# Design review: a minibinder for an alphaproteobacterial N-acetyltransferase

The target is an N-acetyltransferase from Alphaproteobacteria, possibly a single domain of the full protein.

Target sequence: MAIEGIASKYIASLTFKFEPPSPEEFIKFRAACGWGEIGEDIARAALNASVLDVTCRSGEELVGFARVVGDGVLYFYIQDVIVNSDWRGHGIGKRIMCLLMKRLEERAPDGATIGLMAADGKELFYGKFGFQARPTDRLGAGMTQFVKKST

The site combines a largely nonpolar N-terminal stretch (I3, I6, A7, Y10, I11, L14) with a loop from S85 to G91, which leads into a helix bearing K94 and R95. L124, F125 and K128 form a further patch. The binder has 87 residues and meets the target mainly through its first and third helices. It is the initial lead, and each design alters the best one so far.

Starting binder: GGYDDFTEAEKRRYNAKRLKDYTELRKALREYFKENGLDTPKNRRFLRRLKSLIDRLKKANDALDEDAIDDASADIYEHLEENGIVR

Modelled complex:
């Protein structure tokens, strides 16, 4: 019986995989967030250095992405959590985070750090996954510097 | 770009479309189960849980609560996937 054929008439099928996007896809997704353009060589090098990557696709189209950077042992930082703006409200962000947290709980040893820098207004979303906003009584604010090269 | 640039009215129309699609899917699944002799206790429980999740999505839509909309949508998809309705 074609029960999956019934669903396809009403909802898009989404595919989640632990794999990187192409460098072109990565560049486009970052640029769409206003984070500027990066070169293909830099994109490829960054993706090659990921601890984990997760993609969400509708057919061949990338519609959501996130990655984890760090040493793969003690420090795991979730970065580049991006959902295509045309796909908001489909649960993609939550499902990406659920997949990442499950994999990280399997990989990270006791005492490891899982961290992120939440976009403005997303603190409650990430709080549902157990992230604590800083500063706290014991931990200072997050600190960021953006590298700029004079060329 | 996209949803982030929508007016409130545009957001509500955008969100209402998916709510309608899930509602129609539940109706179609109920008819499929009935027509194929699959109106079992297990499938009735599946449909009741799906209805509950769709009602959560409706409440989130009414409040235009973006995080709750995404949360309910994720739970609906997971419920469908766990029951072999989607891949």
């Amino acid at each position: 019986m074609a029960i999956e054929g019934i669903a396809s008439k009403y909802i898009a099928s989404l595919t989640f995989k632990f794999e990187p996007p192409s460098p072109e896809e990565f560049i486009k997704f970052r640029a769409a967030c206003g984070w500027g353009e990066i070169g293909e060589d830099i994109a490829r090098a960054a993706l090659n250095a990921s601890v984990l990557d997760v993609t969400c696709r509708s057919g061949e189209e990338l519609v959501g992405f996130a990655r984890v950077v760090g040493d793969g042992v003690l420090y795991f930082y979730i970065q580049d959590v991006i959902v295509n703006s045309d796909w908001r409200g489909h649960g993609i962000g939550k499902r990406i985070m659920c997949l990442l947290m499950k994999r990280l709980e399997e990989r990270a040893p006791d005492g490891a750090t899982i961290g992120l820098m939440a976009a403005d207004g997303k603190e409650l979303f990430y709080g549902k996954f157990g992230f604590q906003a800083r500063p706290t009584d014991r931990l200072g604010a997050g600190m960021t510097q953006f590298v700029k090269k004079s060329t | 770009g996209g949803y982030d640039d929508f007016t409130e009215a545009e957001k509500r129309r955008y969100n209402a479309k998916r709510l309608k699609d899930y509602t129609e899917l539940r109706k179609a699944l109920r008819e499929y189960f009935k027509e194929n002799g699959l109106d079992t206790p297990k499938n009735r429980r599946f449909l009741r849980r799906l209805k509950s999740l769709i009602d959560r999505l409706k409440k989130a839509n009414d409040a235009l609560d973006e995080d709750a909309i995404d949360d309910a949508s994720a739970d609906i998809y997971e419920h469908l996937e766990e029951n072999g309705i989607v891949r």

All structures and effects on binding described here come from computer prediction, not from experiment.

## 1. V86L

The binder carrying V86L is predicted to outperform the starting design. Position 86, in the binder's C-terminal loop, rests against target I11 with either side chain, but leucine's longer reach probably fits this nonpolar surface better. Binder Y77 also gains a hydrogen bond to the backbone of target A12. This design becomes the current lead.

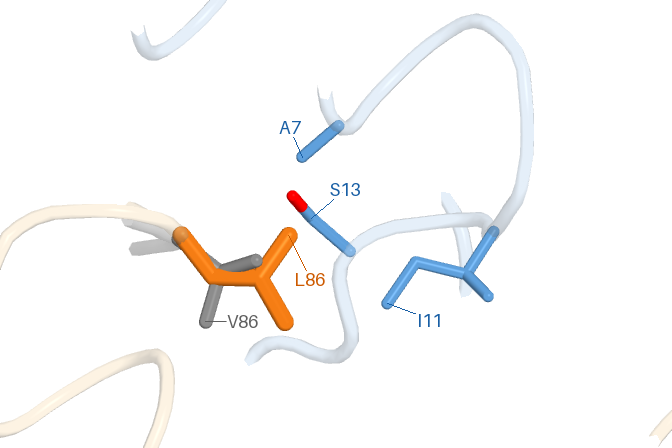
V86L beside target A7, I11 and S13, with the old side chain gray, the new one orange and target residues blue. Here and below, any dashes link polar atoms that lie close in one sampled model; some don't hold up in repeat predictions, and the text doesn't count them.

## 2. G1N, D75K and Y77T

The interaction made by the G1N, D75K, Y77T variant is predicted to lose strength against the current lead. In the third helix, D75K replaces a salt bridge to target K94 with a nearby like charge. T77 hydrogen-bonds to target R95 but gives up tyrosine's contacts with L14 and the A12 backbone. N1 loses glycine's backbone bond to target S85. Any of these could contribute, and none of the swaps is kept.

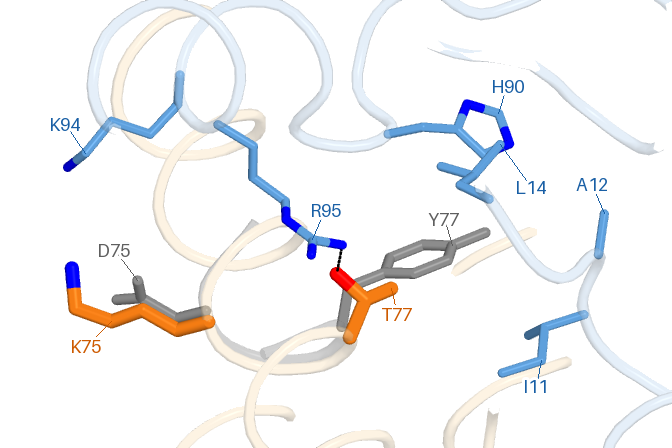
Y77T and D75K near target I11, A12, L14, H90, K94 and R95.

## 3. R26H and I85M

Variant R26H, I85M behaves as a weaker binder in the model. Position 26, in the first helix, has no lasting target contact before or after, and loop residue 85 still lies against target I3. Binder Y77 shifts its backbone hydrogen bond from target A12 to L14. These small differences do not clearly explain the decline, and the lead stands.

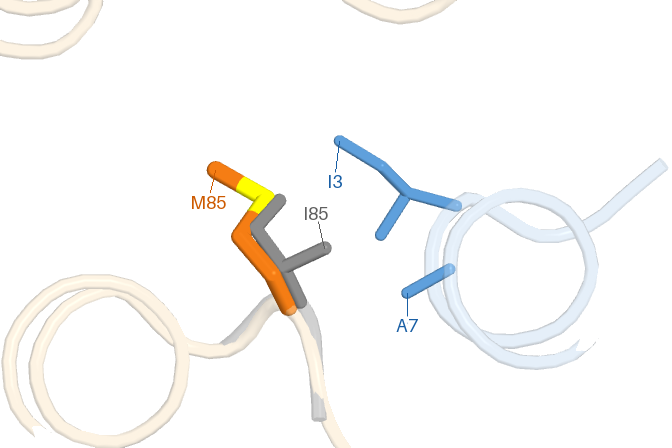
I85M beside target I3 and A7.

## 4. G1D, R18Y and A74D

Introducing G1D, R18Y and A74D is expected to lower binding sharply. A74, in the third helix, fits against target G91, K94 and R95. Aspartate loses the R95 contact, and nearby binder D70 lets go of G91, suggesting that this spot is too tight for a carboxylate.

However, Y18 also loses arginine's contacts with target G89, and D1 loses the bond to S85. Target R88 changes salt-bridge partner from binder D4 to E66. The cause cannot be isolated, and all three swaps are dropped.

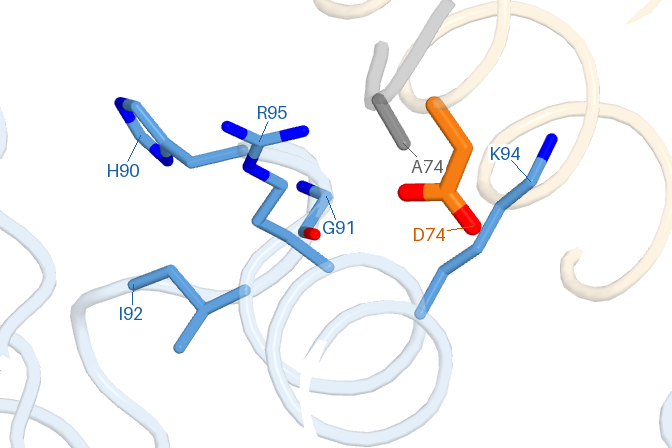
A74D among target H90, G91, I92, K94 and R95.

## 5. Y22V and D70E

Carrying Y22V and D70E, the binder is predicted to outperform the current lead. In the third helix, D70 hydrogen-bonds only to the backbone of target G91, whereas the longer E70 also reaches that of I92, G93 and K94. A helix begins here, and the exposed NH groups and partial positive charge at such a helix end suit a carboxylate.

V22, in the first helix, only grazes target I11, but binder Y77 now meets that residue, and E78 pairs with target R95. Binder R18 loses hold of G89, and Y77 loses its A12 bond. E70 is the likelier source of the gain, though it is not tested alone. Both swaps carry forward.

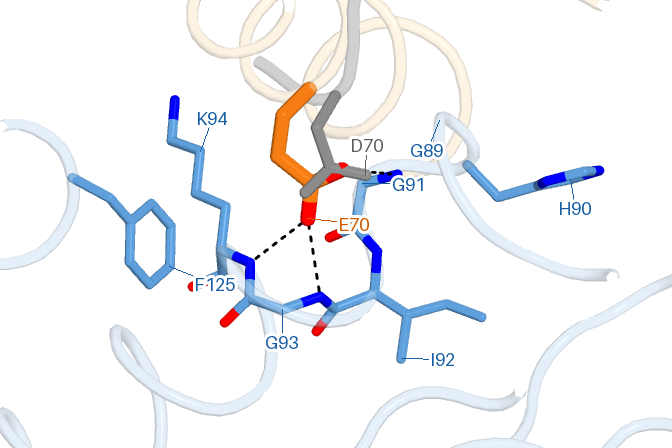
D70E beside target G89 through K94 and F125.

## 6. I69R and E81D

The interaction made by the I69R, E81D variant is computed to be far weaker than the current lead's. Both positions lie in the third helix. I69 covers target G89, while arginine makes only glancing contact and brings positive charge toward R88. The shorter D81 loses the salt bridge to target R95, and binder A74 and E78 lose R95 too. Both poorer packing and lost charge pairing are plausible causes. Neither swap stays.

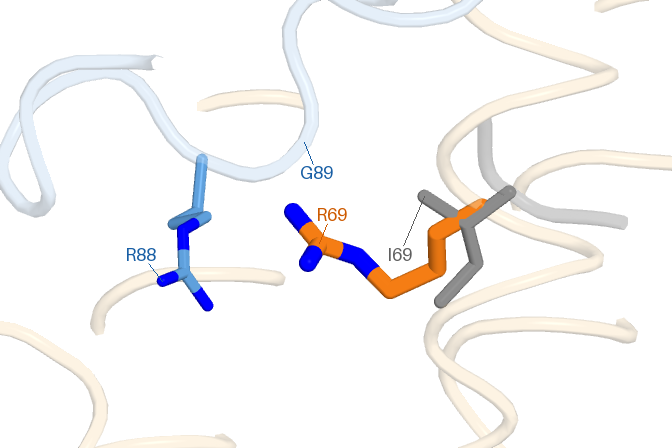
I69R beside target R88 and G89.

## 7. I85V

Variant I85V is modelled as about equivalent to the current lead. The smaller branched side chain still touches target I3, although binder L29 and F33 no longer do. This corner apparently tolerates some loosening. The lead keeps I85.

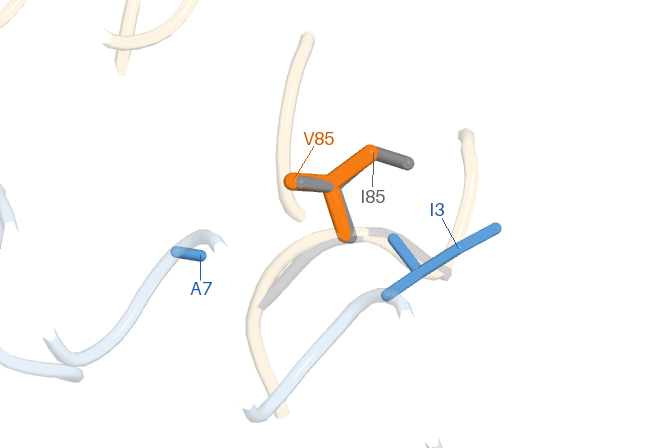
I85V beside target I3 and A7.

## 8. D67E and R87Y

Introducing D67E and R87Y lowers predicted binding. D67, in the third helix, only brushes target L124, F125 and K128. Glutamate lies against the first two, bonds to the F125 backbone and forms a salt bridge with K128. The binder's terminal Y87 adds packing and a hydrogen bond with target E4, while E70 loses its packing on K94.

The added contacts do not account for the decline, though placing a charge against nonpolar side chains may carry a cost. Both swaps are set aside.

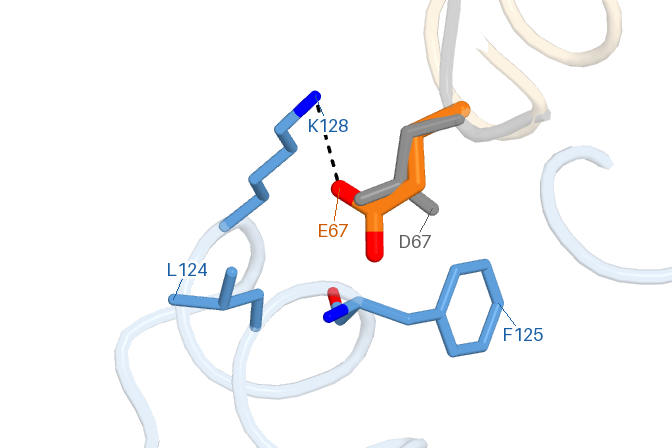
D67E facing target L124, F125 and K128.

## 9. L29R and L86V

With L29R and L86V, the binder is predicted to fall far short of the current lead. The model cannot place it reliably, so the new contacts are unknown. L86V undoes the gain from design 1, while L29R puts a charge into the first helix where leucine touches target I3. That could disturb the interface or the binder's own fold. The lead is unchanged.

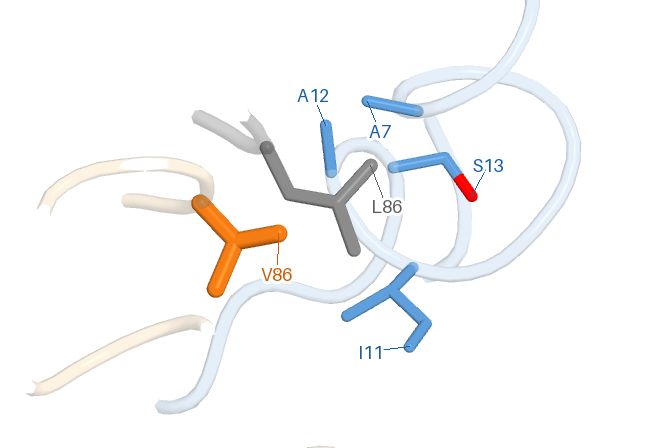
L86V near target A7, I11, A12 and S13.

## 10. N15H and I85V

The interaction made by the N15H, I85V variant gains predicted strength over the current lead. In the first helix, N15 has no stable target contact and H15 only skims target G89. Nearby, however, binder R18 gains hydrogen bonds to H90 and the G89 backbone. Binder Y32 reaches target A2, while L29 and F33 again release I3.

Since I85V alone is neutral, the gain probably comes from H15, perhaps indirectly, or from the combination. Both swaps enter the lead.

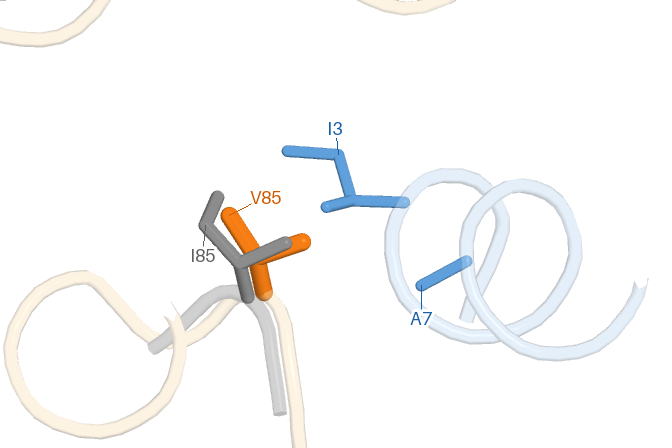
I85V next to target I3 and A7.

## 11. G1S

Variant G1S behaves about like the current lead in the prediction. The binder's first residue now only brushes target S85, whether glycine or serine, so it seems to contribute little. Binder R18 loses its hydrogen bond to target H90 without evident cost. G1 stays.

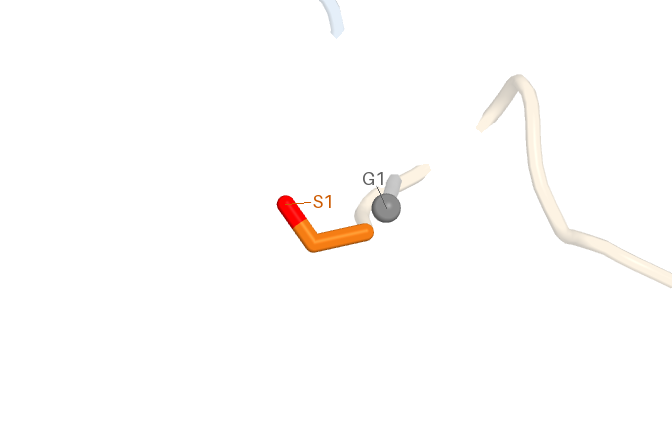
G1S, with no target residue close enough to be drawn.

## 12. Y14K and E70Q

Introducing Y14K and E70Q is expected to reduce binding greatly. Y14, in the first helix, lies against target R88 and hydrogen-bonds to the D86 and R88 backbone. Lysine exchanges all this for a salt bridge to D86, and binder D4 loses its pairing with R88.

Q70 has glutamate's length without its charge, and keeps the backbone bonds to target G93 and K94 but not G91 and I92. Either swap could be costly, and both are discarded.

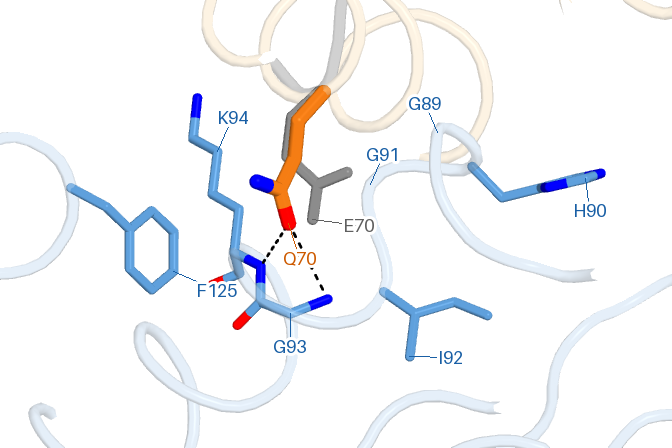
E70Q beside target G89 through K94 and F125.

## 13. Y77F

The binder carrying Y77F is predicted to underperform the current lead. This third-helix ring still touches target I11, L14 and H90, and adds R95. Elsewhere, binder E78 loses its salt bridge to R95 and R18 its bond to the G89 backbone.

Only a hydroxyl is removed, and it makes no steady hydrogen bond to the target in this lead. Its occasional bonds to the A12 or L14 backbone in other designs suggest that it helps orient the ring. Y77 is retained.

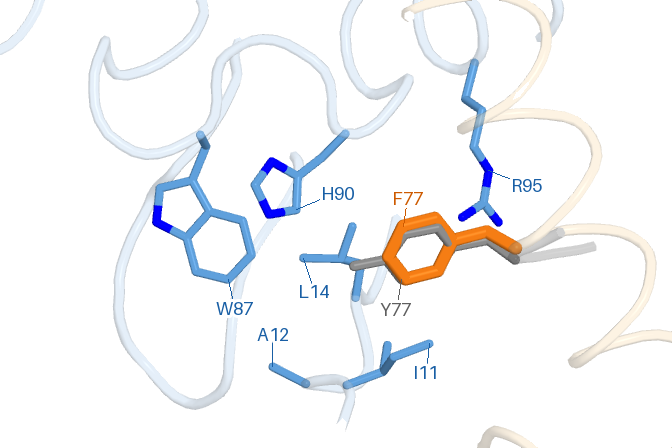
Y77F among target I11, A12, L14, W87, H90 and R95.

## 14. R18K and D67N

The interaction made by the R18K, D67N variant roughly keeps the predicted strength of the current lead. K18 still lies along target H90 and bonds to the G89 backbone, but loses the H90 hydrogen bond and G89 packing. The neutral N67 settles against target F125. Unless the two effects cancel, arginine is not essential at 18. The lead stays as it is.

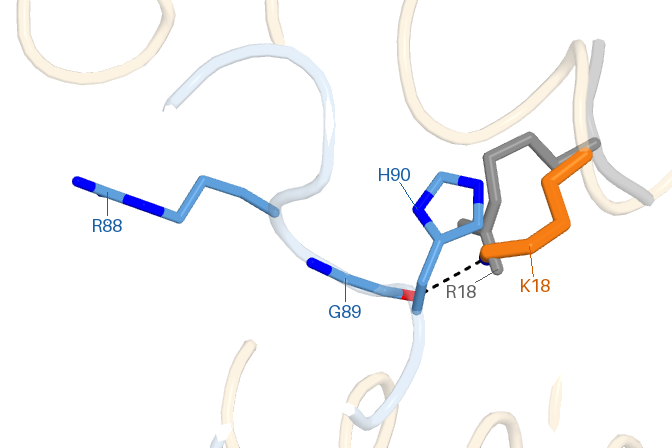
R18K beside target R88, G89 and H90.

## 15. Y3D and E70D

Variant Y3D, E70D is modelled as a poorer binder. In the binder's N-terminal loop, Y3 rests against target R88. Aspartate, despite its complementary charge, makes no lasting contact, and neighbouring D4 loses its salt bridge to R88. The shorter D70 bonds to the target backbone at G91 and K94 but misses I92 and G93. This fits a preference for glutamate's reach, though Y3D may share the cost. Neither swap is kept.

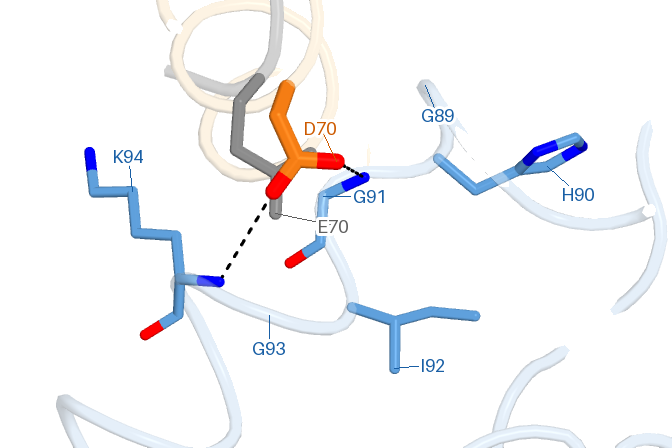
E70D beside target G89 through K94.

## 16. R18G and L86V

Introducing R18G and L86V lowers predicted binding steeply. Glycine removes the contacts of position 18 with target G89 and H90, and may destabilize the binder's first helix. V86 still touches target I11 but is the less favored residue from design 1. Binder Y77 also leaves H90, and E78 loses its pairing with R95. The swaps may compound each other, and both are dropped.

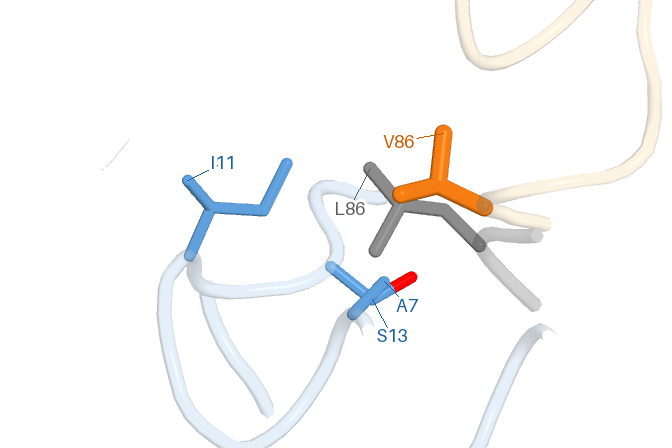
L86V beside target A7, I11 and S13.

## 17. R18L, D62N and D67I

Carrying R18L, D62N and D67I, the binder is predicted to outperform the current lead. L18 gives up arginine's hydrogen bonds but still covers target H90. I67 lies against target L124, F125 and K128, where a nonpolar side chain plausibly fits better than aspartate. N62, in the second helix, stays clear of the target, as D62 does.

Binder Y14 adds a bond to the target S85 backbone, V22 meets I11 and E66 pairs with R88, while E70 loses its I92 bond and K94 packing. No single swap can be credited, and all three carry forward.

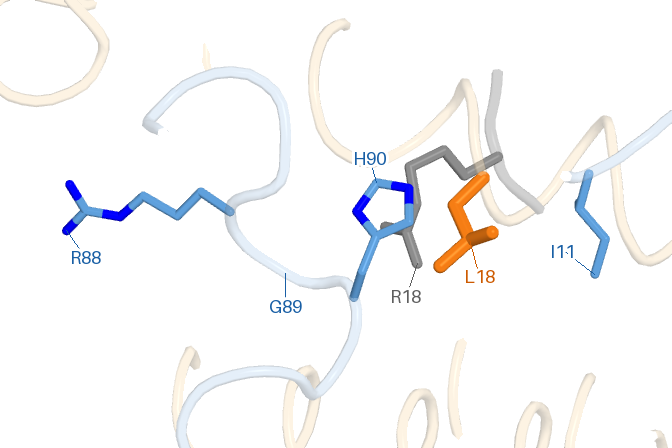
R18L near target I11, R88, G89 and H90.

## What this target wants from a binder

Design 17 is the best overall, with a confidently modelled interface and predicted binding far above the start. It carries N15H, R18L, Y22V, D62N, D67I, D70E, I85V and V86L.

Final binder: GGYDDFTEAEKRRYHAKLLKDVTELRKALREYFKENGLDTPKNRRFLRRLKSLIDRLKKANNALDEIAIEDASADIYEHLEENGVLR

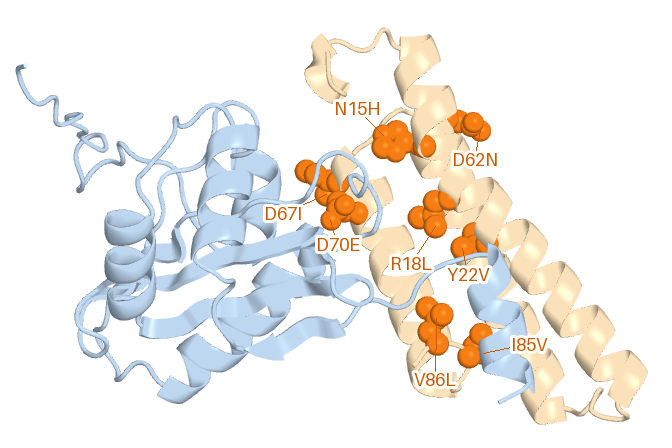
The final complex, with the target pale blue, the binder pale orange and side chains that differ from the start as orange spheres.

The predictions favor a glutamate at binder position 70, long enough to reach the target backbone from G91 to K94. Around it, they favor acidic partners for the target's basic residues: D71 for K94, E78 and E81 for R95, and D4 and E66 for R88. Binder Y3 and Y14 also hold R88, with Y14 bonding to the loop backbone.

Elsewhere the preference is for nonpolar packing. Binder V22, L25, A28, Y32, V85 and L86 cover the target's N-terminal stretch, I69 covers G89, and I67 meets L124 and F125. Position 18 appears to need a side chain against target H90, and leucine serves, although the design with tyrosine there fares badly.

The single-swap evidence favors leucine over valine at 86 and tyrosine over phenylalanine at 77. The other cautions rest on combined swaps: avoid positive charge facing target K94 or R88, charged residues at binder 29 or 74, glycine at 18, loss of the rings at 3 and 14, and shortening or neutralizing E70.